Student: How does this nanobody sit on its target, a thioesterase superfamily protein from Oscillospiraceae?

Target: MFKTKITVRYCEVDSMGVVHHSRYFPWFEVGRTEFFKTSGMSYREVEENDVLLPLLDCYCKFIKGAKYQDDVWIEVNLKKLGVAKCVFEYNVIRDDGELLATGYTTHGFTDRKFKPLNLLKKYPEIYACIKNLQSFNNEA

Starting nanobody: QVQLVESGGGLVQAGGSLRLSCAASGFTFSRRVMYWYRQAPGKEREWVAAILRNGDSTEYADSVKGRFTISRDNAKNTVYLQMNSLKPEDTAVYYCYVIDGGKYWGQGTQVTVSA

Computed backbone of the complex, before any changes:
């Protein structure tokens, strides 16, 4: 599973030194952004081609809190790919191997006016790049 | 530096076959989707086919489905387009293409299908 390292920052914790639950979705985004680059296209490049991936829904199960100065790994996979939407899944794992959270995000494919589009028919090159993420078969 | 060099174009009669090749360098070929595009005179460049990193998955434009086959040899950093049952409307310059932090095109190879 693809993974990216994050060190918990002071601004991410509450007065007790525990990471606020809202920070896990930005961590998912960091992991997703780095994972997406392995397709050969960045999110920015996809947007420059007039394709947006708006978030349709998200889920995070909080298992154990992270603390200031913890090193965590964000594991990311493309769980589902359709022509109009896709689903990424995530694990948040502390450097000692402890599972801290799991989740998923669902993204639609739209034009710049947020109208849904069939990505395979309209932008087959971008669809193929995203599908290539599912063929990821080696750990970085 | 990404380089894509197409070959195998030429003149062929309708119903004939051609095999195009594209030699690639300057990027991790085995990790990238490879594409063929074509551009007929006076028309916009159009997507023809794509092949994913391991060769396990291919996609084709409806106009060529069943007649064209994209394949790859990751050991040789080469992508191929086998074109069968060629029609005059397949006449175009054929381009090898890759996305690798940018968009990169080959110089193209001319395919001309005569009646």
């Amino acid at each position: 599973m693809f993974k990216t390292k994050i060190t918990v920052r002071y601004c991410e914790v509450d007065s007790m030194g525990v990471v606020h639950h809202s920070r896990y979705f930005p961590w998912f985004e960091v992991g997703r952004t780095e994972f997406f680059k392995t397709s050969g296209m960045s999110y920015r490049e996809v947007e420059e081609n007039d394709v947006l991936l708006p978030l349709l829904d998200c889920y995070c199960k909080f298992i154990k809190g992270a603390k200031y100065q913890d090193d965590v790994w964000i594991e990311v996979n493309l769980k589902k790919l359709g022509v109009a939407k896709c689903v990424f899944e995530y694990n948040v794992i502390r450097d000692d191997g402890e599972l801290l959270a799991t989740g998923y995000t669902t993204h639609g494919f739209t034009d710049r006016k947020f109208k849904p589009l069939n990505l395979l028919k309209k932008y087959p090159e971008i669809y193929a790049c995203i599908k290539n993420l599912q063929s990821f078969n080696n750990e970085a | 530096q990404v380089q894509l060099v197409e070959s195998g174009g030429g003149l062929v009669q309708a119903g004939g076959s051609l095999r195009l090749s594209c030699a690639a360098s300057g990027f991790t070929f085995s990790r990238r989707v490879m594409y063929w595009y074509r551009q007929a005179p006076g028309k916009e460049r159009e997507w023809v086919a794509a092949i994913l990193r391991n060769g396990d998955s291919t996609e084709y434009a409806d106009s060529v489905k069943g007649r064209f086959t994209i394949s790859r040899d990751n050991a040789k950093n080469t992508v191929y387009l086998q074109m069968n049952s060629l029609k005059p409307e397949d006449t175009a310059v054929y381009y090898c293409y890759v996305i690798d932090g940018g968009k990169y095109w080959g110089q193209g190879t001319q395919v001309t299908v005569s009646a």

Tutor: It lies along the target's helical stretch from P124 to F136 and reaches the loop at G40 and M41. With each chain numbered sequentially, binder Y35, Y37 and Y97 gather around target E125, V33 covers A128 and N132, and CDR2 meets K131 and N132. All structures and outcomes here are computed predictions, untested by experiment. Each mutant is compared with the template, the best design so far.

Student: Binder S57, in CDR2, hydrogen-bonds to target K131. What does S57D do?

Tutor: Predicted binding is improved, and this becomes the template. D57 forms a salt bridge with K131. Pairing the charges probably outweighs the loss of a hydrogen bond from binder R53 to the target's N132 backbone.

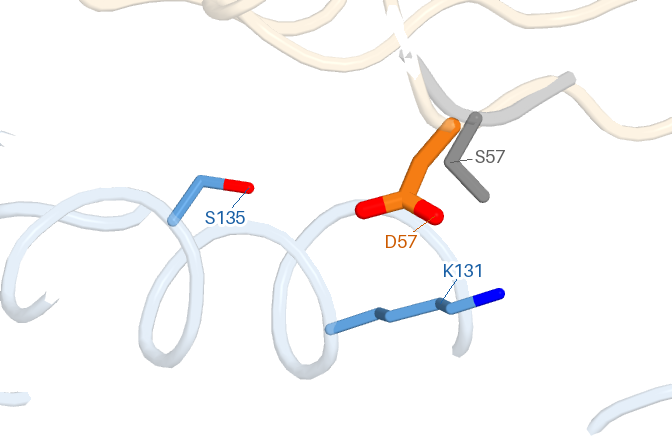
S57D beside target K131 and S135, with the old side chain gray, the new one orange and target residues blue. In every panel, a dashed line is a polar contact in that particular model; the description keeps to bonds found in a majority of the models.

Student: And R32S/L52Y? Binder R32 bonds to the target's T38 backbone and rests on G40, while L52 lies against A128, K131 and N132.

Tutor: It ranks far lower, with no reliable binding pose. Serine may be too short or tyrosine too bulky, but their effects can't be separated.

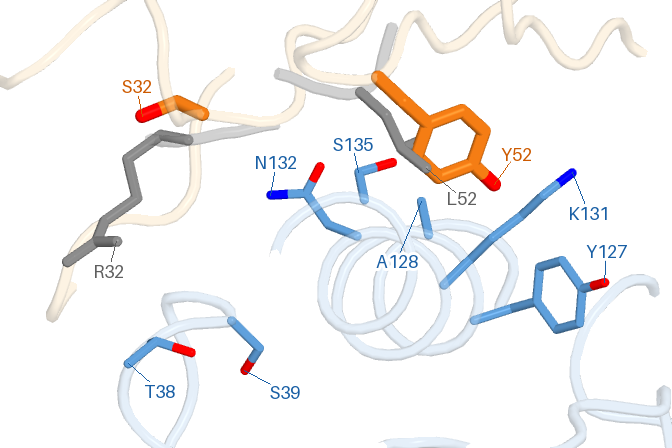
R32S/L52Y with target T38, A128, K131 and N132.

Student: Binder A50, in CDR2, only grazes target A128. What about A50W?

Tutor: That is a predicted gain, and we keep it. W50 spreads over target P124, Y127 and A128, probably burying surface that alanine leaves uncovered. Binder Y97 and K103 gain polar contacts with E125, though binder E59 loses its salt bridge to K131.

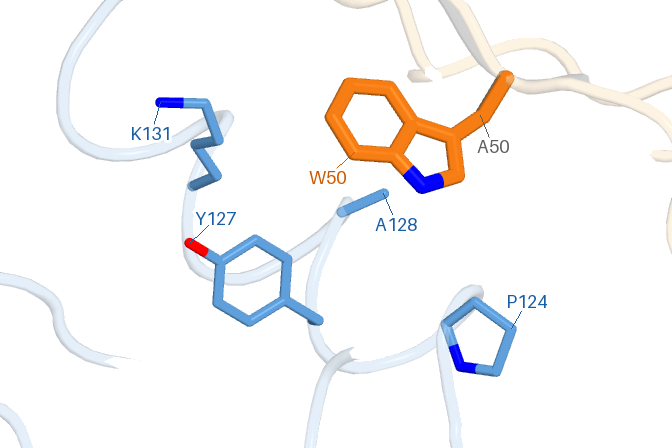
A50W with target P124, Y127, A128 and K131.

Student: W50A/L52S/D100S changes that tryptophan, the neighboring leucine, and a CDR3 aspartate that skims target G40. How does it fare?

Tutor: It is strongly disfavored by the calculation, and no convincing pose emerges. Shrinking two hydrophobic side chains plausibly strips packing from the helix, though D100S may contribute.

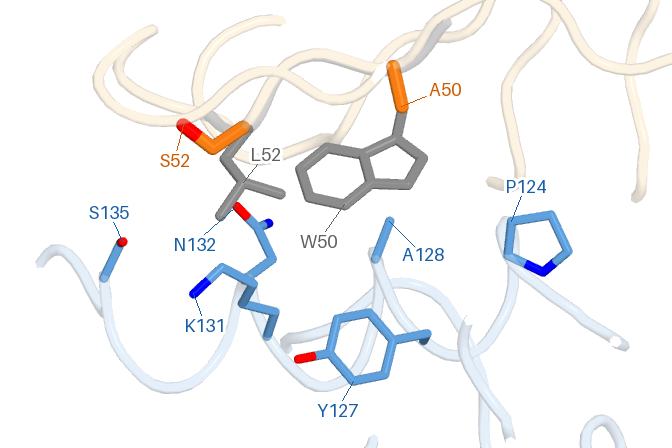
W50A/L52S overlaid on the template's pose, with target P124, Y127, A128 and K131.

Student: Binder R53 contacts target N132 and S135, and its backbone hydrogen-bonds to N132. What happens with R53Y?

Tutor: Predicted binding is essentially unchanged, so R53 stays. Tyrosine keeps the backbone bond, reaches target F136 and hydrogen-bonds to E139. Binder R32 and L52 lose some packing, which may cancel the benefit.

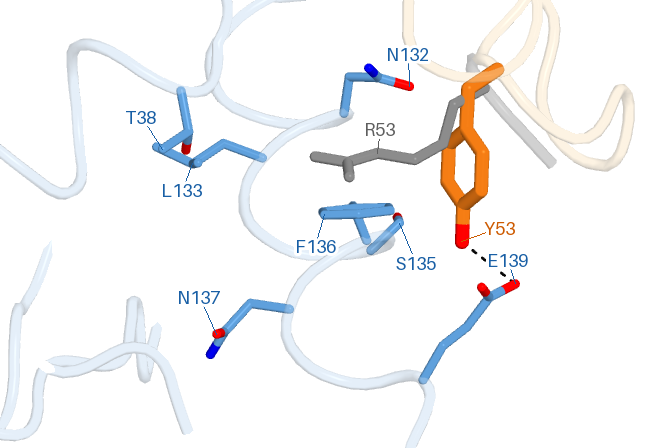
R53Y with target N132, S135, F136 and E139.

Student: In CDR3, binder G101 makes a backbone-to-backbone hydrogen bond with target G40. What about G101N?

Tutor: It ranks about level and isn't adopted. The bond survives, presumably because it needs no particular side chain, although binder Y97 loses its hydrogen bond to E125.

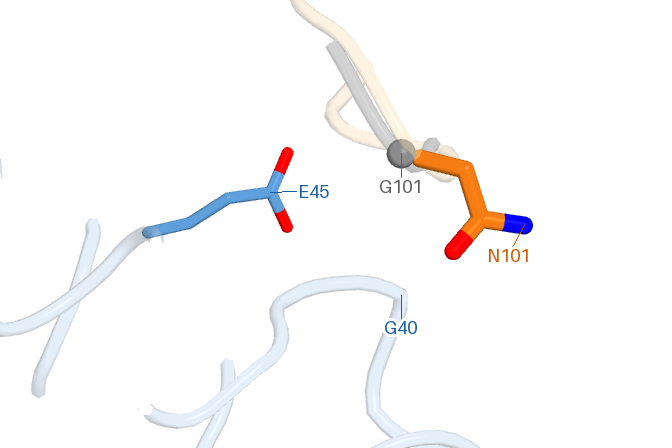
G101N with target G40 and E45.

Student: Back at the arginine beside target N132 and S135, what does R53L give?

Tutor: It is expected to be a weaker binder. Leucine still touches both residues, but the backbone hydrogen bond to N132 disappears. Arginine and tyrosine both support that bond, so its loss is a likely cause.

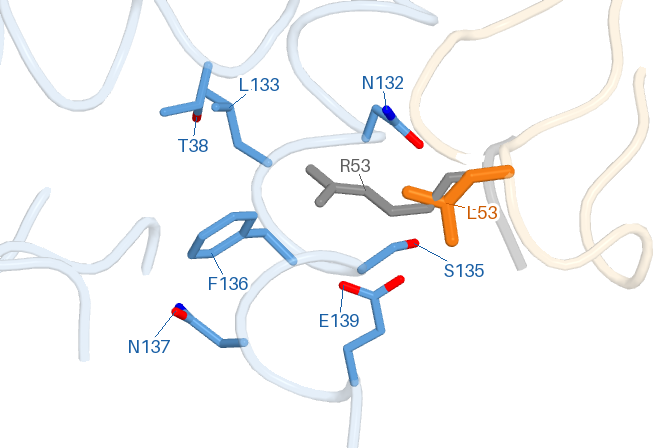
R53L with target N132, S135 and F136.

Student: R32N/Y35R alters two CDR1 residues: R32 at target T38 and G40, and Y35, which lies on E125 and A128 and bonds to the E125 backbone. What is the result?

Tutor: A large predicted loss, without a dependable pose. Arginine might seem a natural partner for E125, but opposite charges help only if the geometry fits. Either mutation could be responsible.

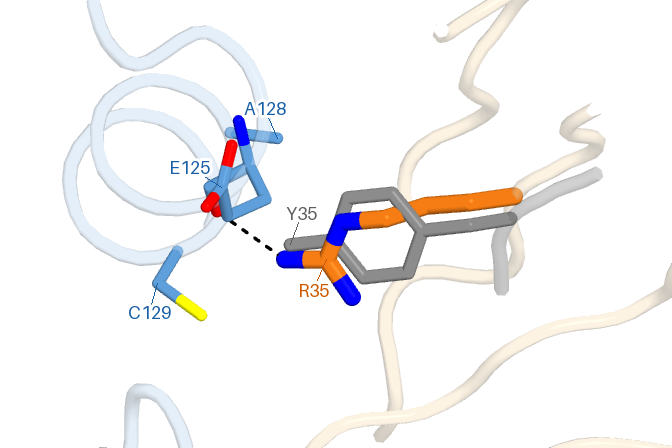
Y35R with target E125, A128 and C129.

Student: Consider V33L/Y97W/G102V. Binder V33 sits against target A128 and N132, Y97 touches and hydrogen-bonds to E125, and G102 brushes E45.

Tutor: Predicted binding is sharply reduced, and the model can't place the nanobody with confidence. All three side chains grow, so crowding is plausible, but I can't say where.

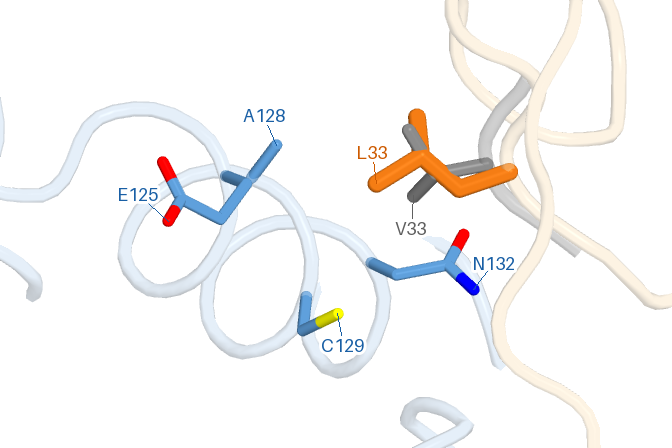
V33L with target E125, A128, C129 and N132.

Student: What about Y35H alone, replacing the tyrosine on target E125 and A128?

Tutor: It ranks much lower. Histidine still touches E125 but loses the backbone bond and the A128 contact. Binder K103 also loses its salt bridge to E125, and R53 leaves S135. That wider disturbance may matter as much as the local losses.

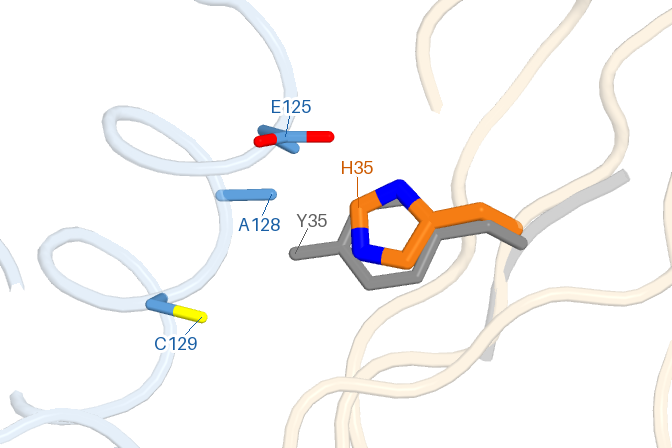
Y35H with target E125, A128 and C129.

Student: V33A/W50A/L52S changes three binder residues that all touch target A128 and together span P124 to N132. How does it do?

Tutor: The calculation disfavors it heavily and finds no trustworthy pose. Much of the hydrophobic cover on the helix goes at once, a likely explanation, though no single mutation can be blamed.

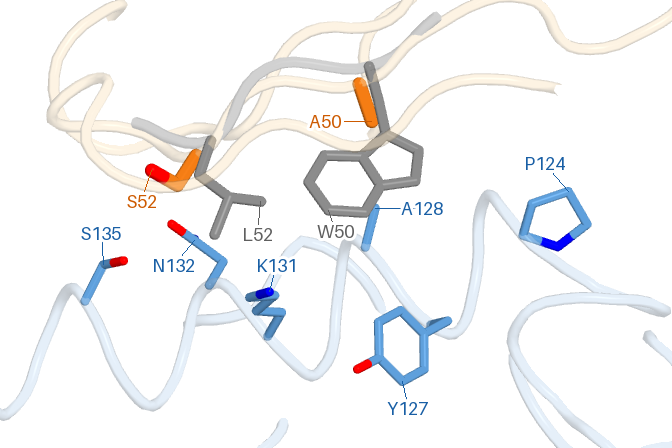
W50A/L52S with target P124, Y127, A128 and K131.

Student: Binder Y97 rests on target E125 and hydrogen-bonds to it. What does Y97R do?

Tutor: There is no clear predicted change, and the template stays. R97 makes a salt bridge with E125. Binder K103 already pairs with that glutamate in the template, so another positive charge may add little.

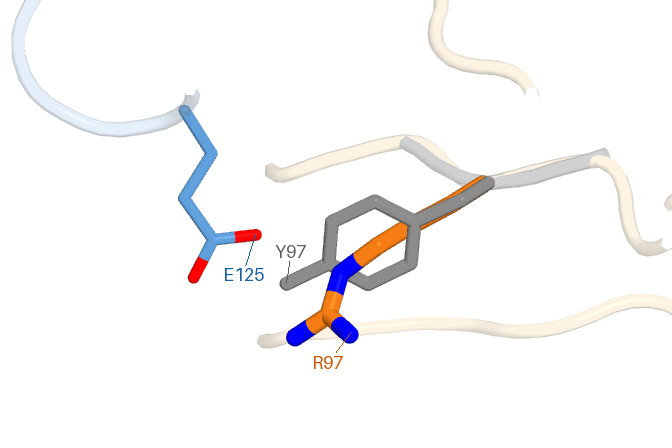
Y97R with target E125.

Student: Binder I99, in CDR3, nestles against target M41, E125 and C129. And I99F?

Tutor: Predicted binding is reduced. The ring keeps M41 but trades E125 and C129 for G40 and E45, and binder K103 loses its salt bridge. Phenylalanine seems too large for the space isoleucine fills.

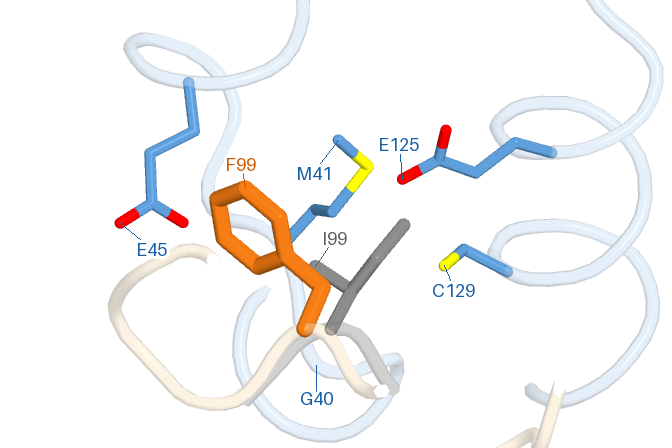
I99F with target G40, M41, E45, E125 and C129.

Student: N54L/Y97V changes a CDR2 asparagine at the edge of target S135 and the tyrosine bonded to E125. What follows?

Tutor: It is expected to be a stronger binder and becomes the template. L54 settles against S135, while V97 makes no lasting target contact. Binder R31 reaches F136, R53 bonds to S135, and the G102 backbone bonds to E45. These gains seem to outweigh the polar contacts lost by binder Y37 and K103, but neither mutation can take sole credit.

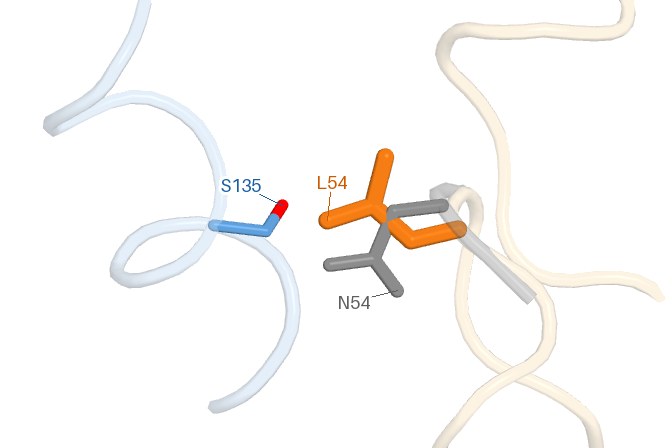
N54L with target S135.

Student: What of Y35S/L52F/E59S? Binder Y35 is on target E125 and A128, L52 is on A128, K131 and N132, and E59 scarcely reaches L120.

Tutor: It ranks far below the template, with no credible pose. Every mutant so far that changes L52 has lost its pose, which hints that leucine fits well, but each carries other mutations too.

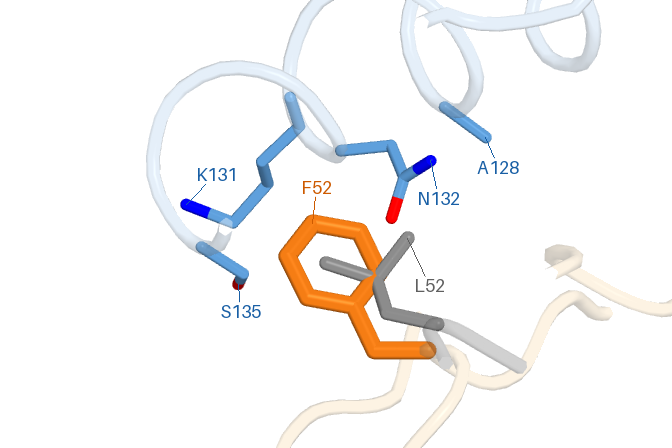
L52F with target A128, K131, N132 and S135.

Student: And I99L, at the isoleucine against target M41, E125 and C129?

Tutor: Predicted binding is about the same, so I99 remains. Leucine keeps M41 and C129 but leaves E125, which binder Y37 and K103 engage again. Compared with phenylalanine, a similarly sized aliphatic side chain seems easier to accommodate.

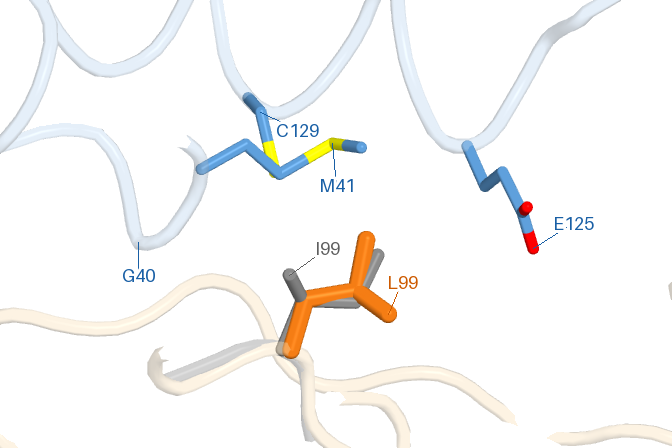
I99L with target G40, M41, E125 and C129.

Student: What about Y35N/R53S/G101N? Binder Y35 holds target E125 and A128, and G101 bonds to the G40 backbone. R53 now bonds to N132 and S135, touches F136 and forms a salt bridge with E139.

Tutor: It ranks higher and is carried forward. N35 hardly meets E125, but binder Y37 and K103 regain their bonds to it. S53 keeps the backbone bond to N132, adds a side-chain bond there and still touches F136. N101 keeps the G40 bond, while binder L52 loses N132.

Serine's fit with N132 may help, but the mutations aren't isolated, and G101N alone is neutral in an earlier template. Evidently Y35 is replaceable in this setting, and the contacts don't fully explain the contrast with Y35H.

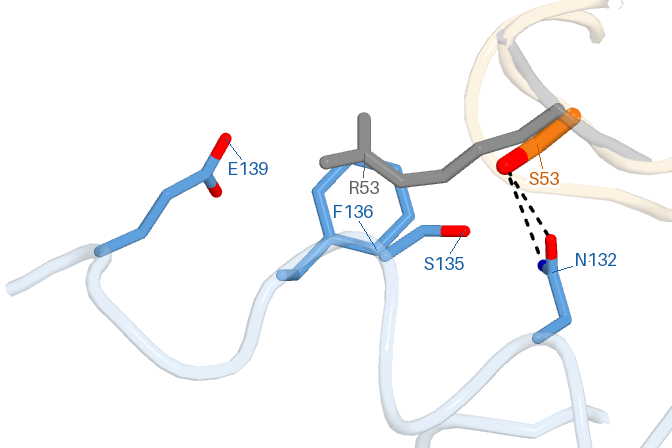
R53S with target N132, S135, F136 and E139.

Student: Which design is best overall?

Tutor: That last one, carrying Y35N/A50W/R53S/N54L/S57D/Y97V/G101N. It ranks far above the start, with a confidently predicted interface.

Final nanobody: QVQLVESGGGLVQAGGSLRLSCAASGFTFSRRVMNWYRQAPGKEREWVAWILSLGDDTEYADSVKGRFTISRDNAKNTVYLQMNSLKPEDTAVYYCVVIDNGKYWGQGTQVTVSA

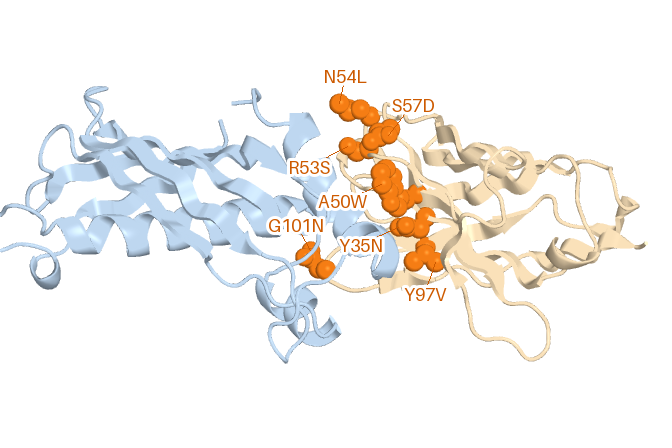
The final complex, with the target pale blue, the binder pale orange and side chains that differ from the start as orange spheres.

Student: So what does this target want from a binder?

Tutor: The predictions favor hydrophobic cover along its helix: tryptophan at binder position 50 over target P124, Y127 and A128, flanked by V33, W47 and L52. They also favor aspartate at 57 for target K131, and isoleucine or leucine at 99 against M41 and C129. Leucine at 54 beside S135 appears helpful, though it is seen only with Y97V.

Polar contacts surround that core. Position 53 does best when its backbone bonds to target N132, as with serine, arginine or tyrosine. Binder R31 also holds N132, R32 and the backbone at 101 hold the T38 to G40 region, and Y37 and K103 serve E125, where arginine at 97 adds no clear benefit.

The predictions argue against histidine at 35, leucine at 53, phenylalanine at 99, and shrinking 50 and 52 together. They also suggest caution at 32, 33 and 52, although that evidence comes only from combined mutations.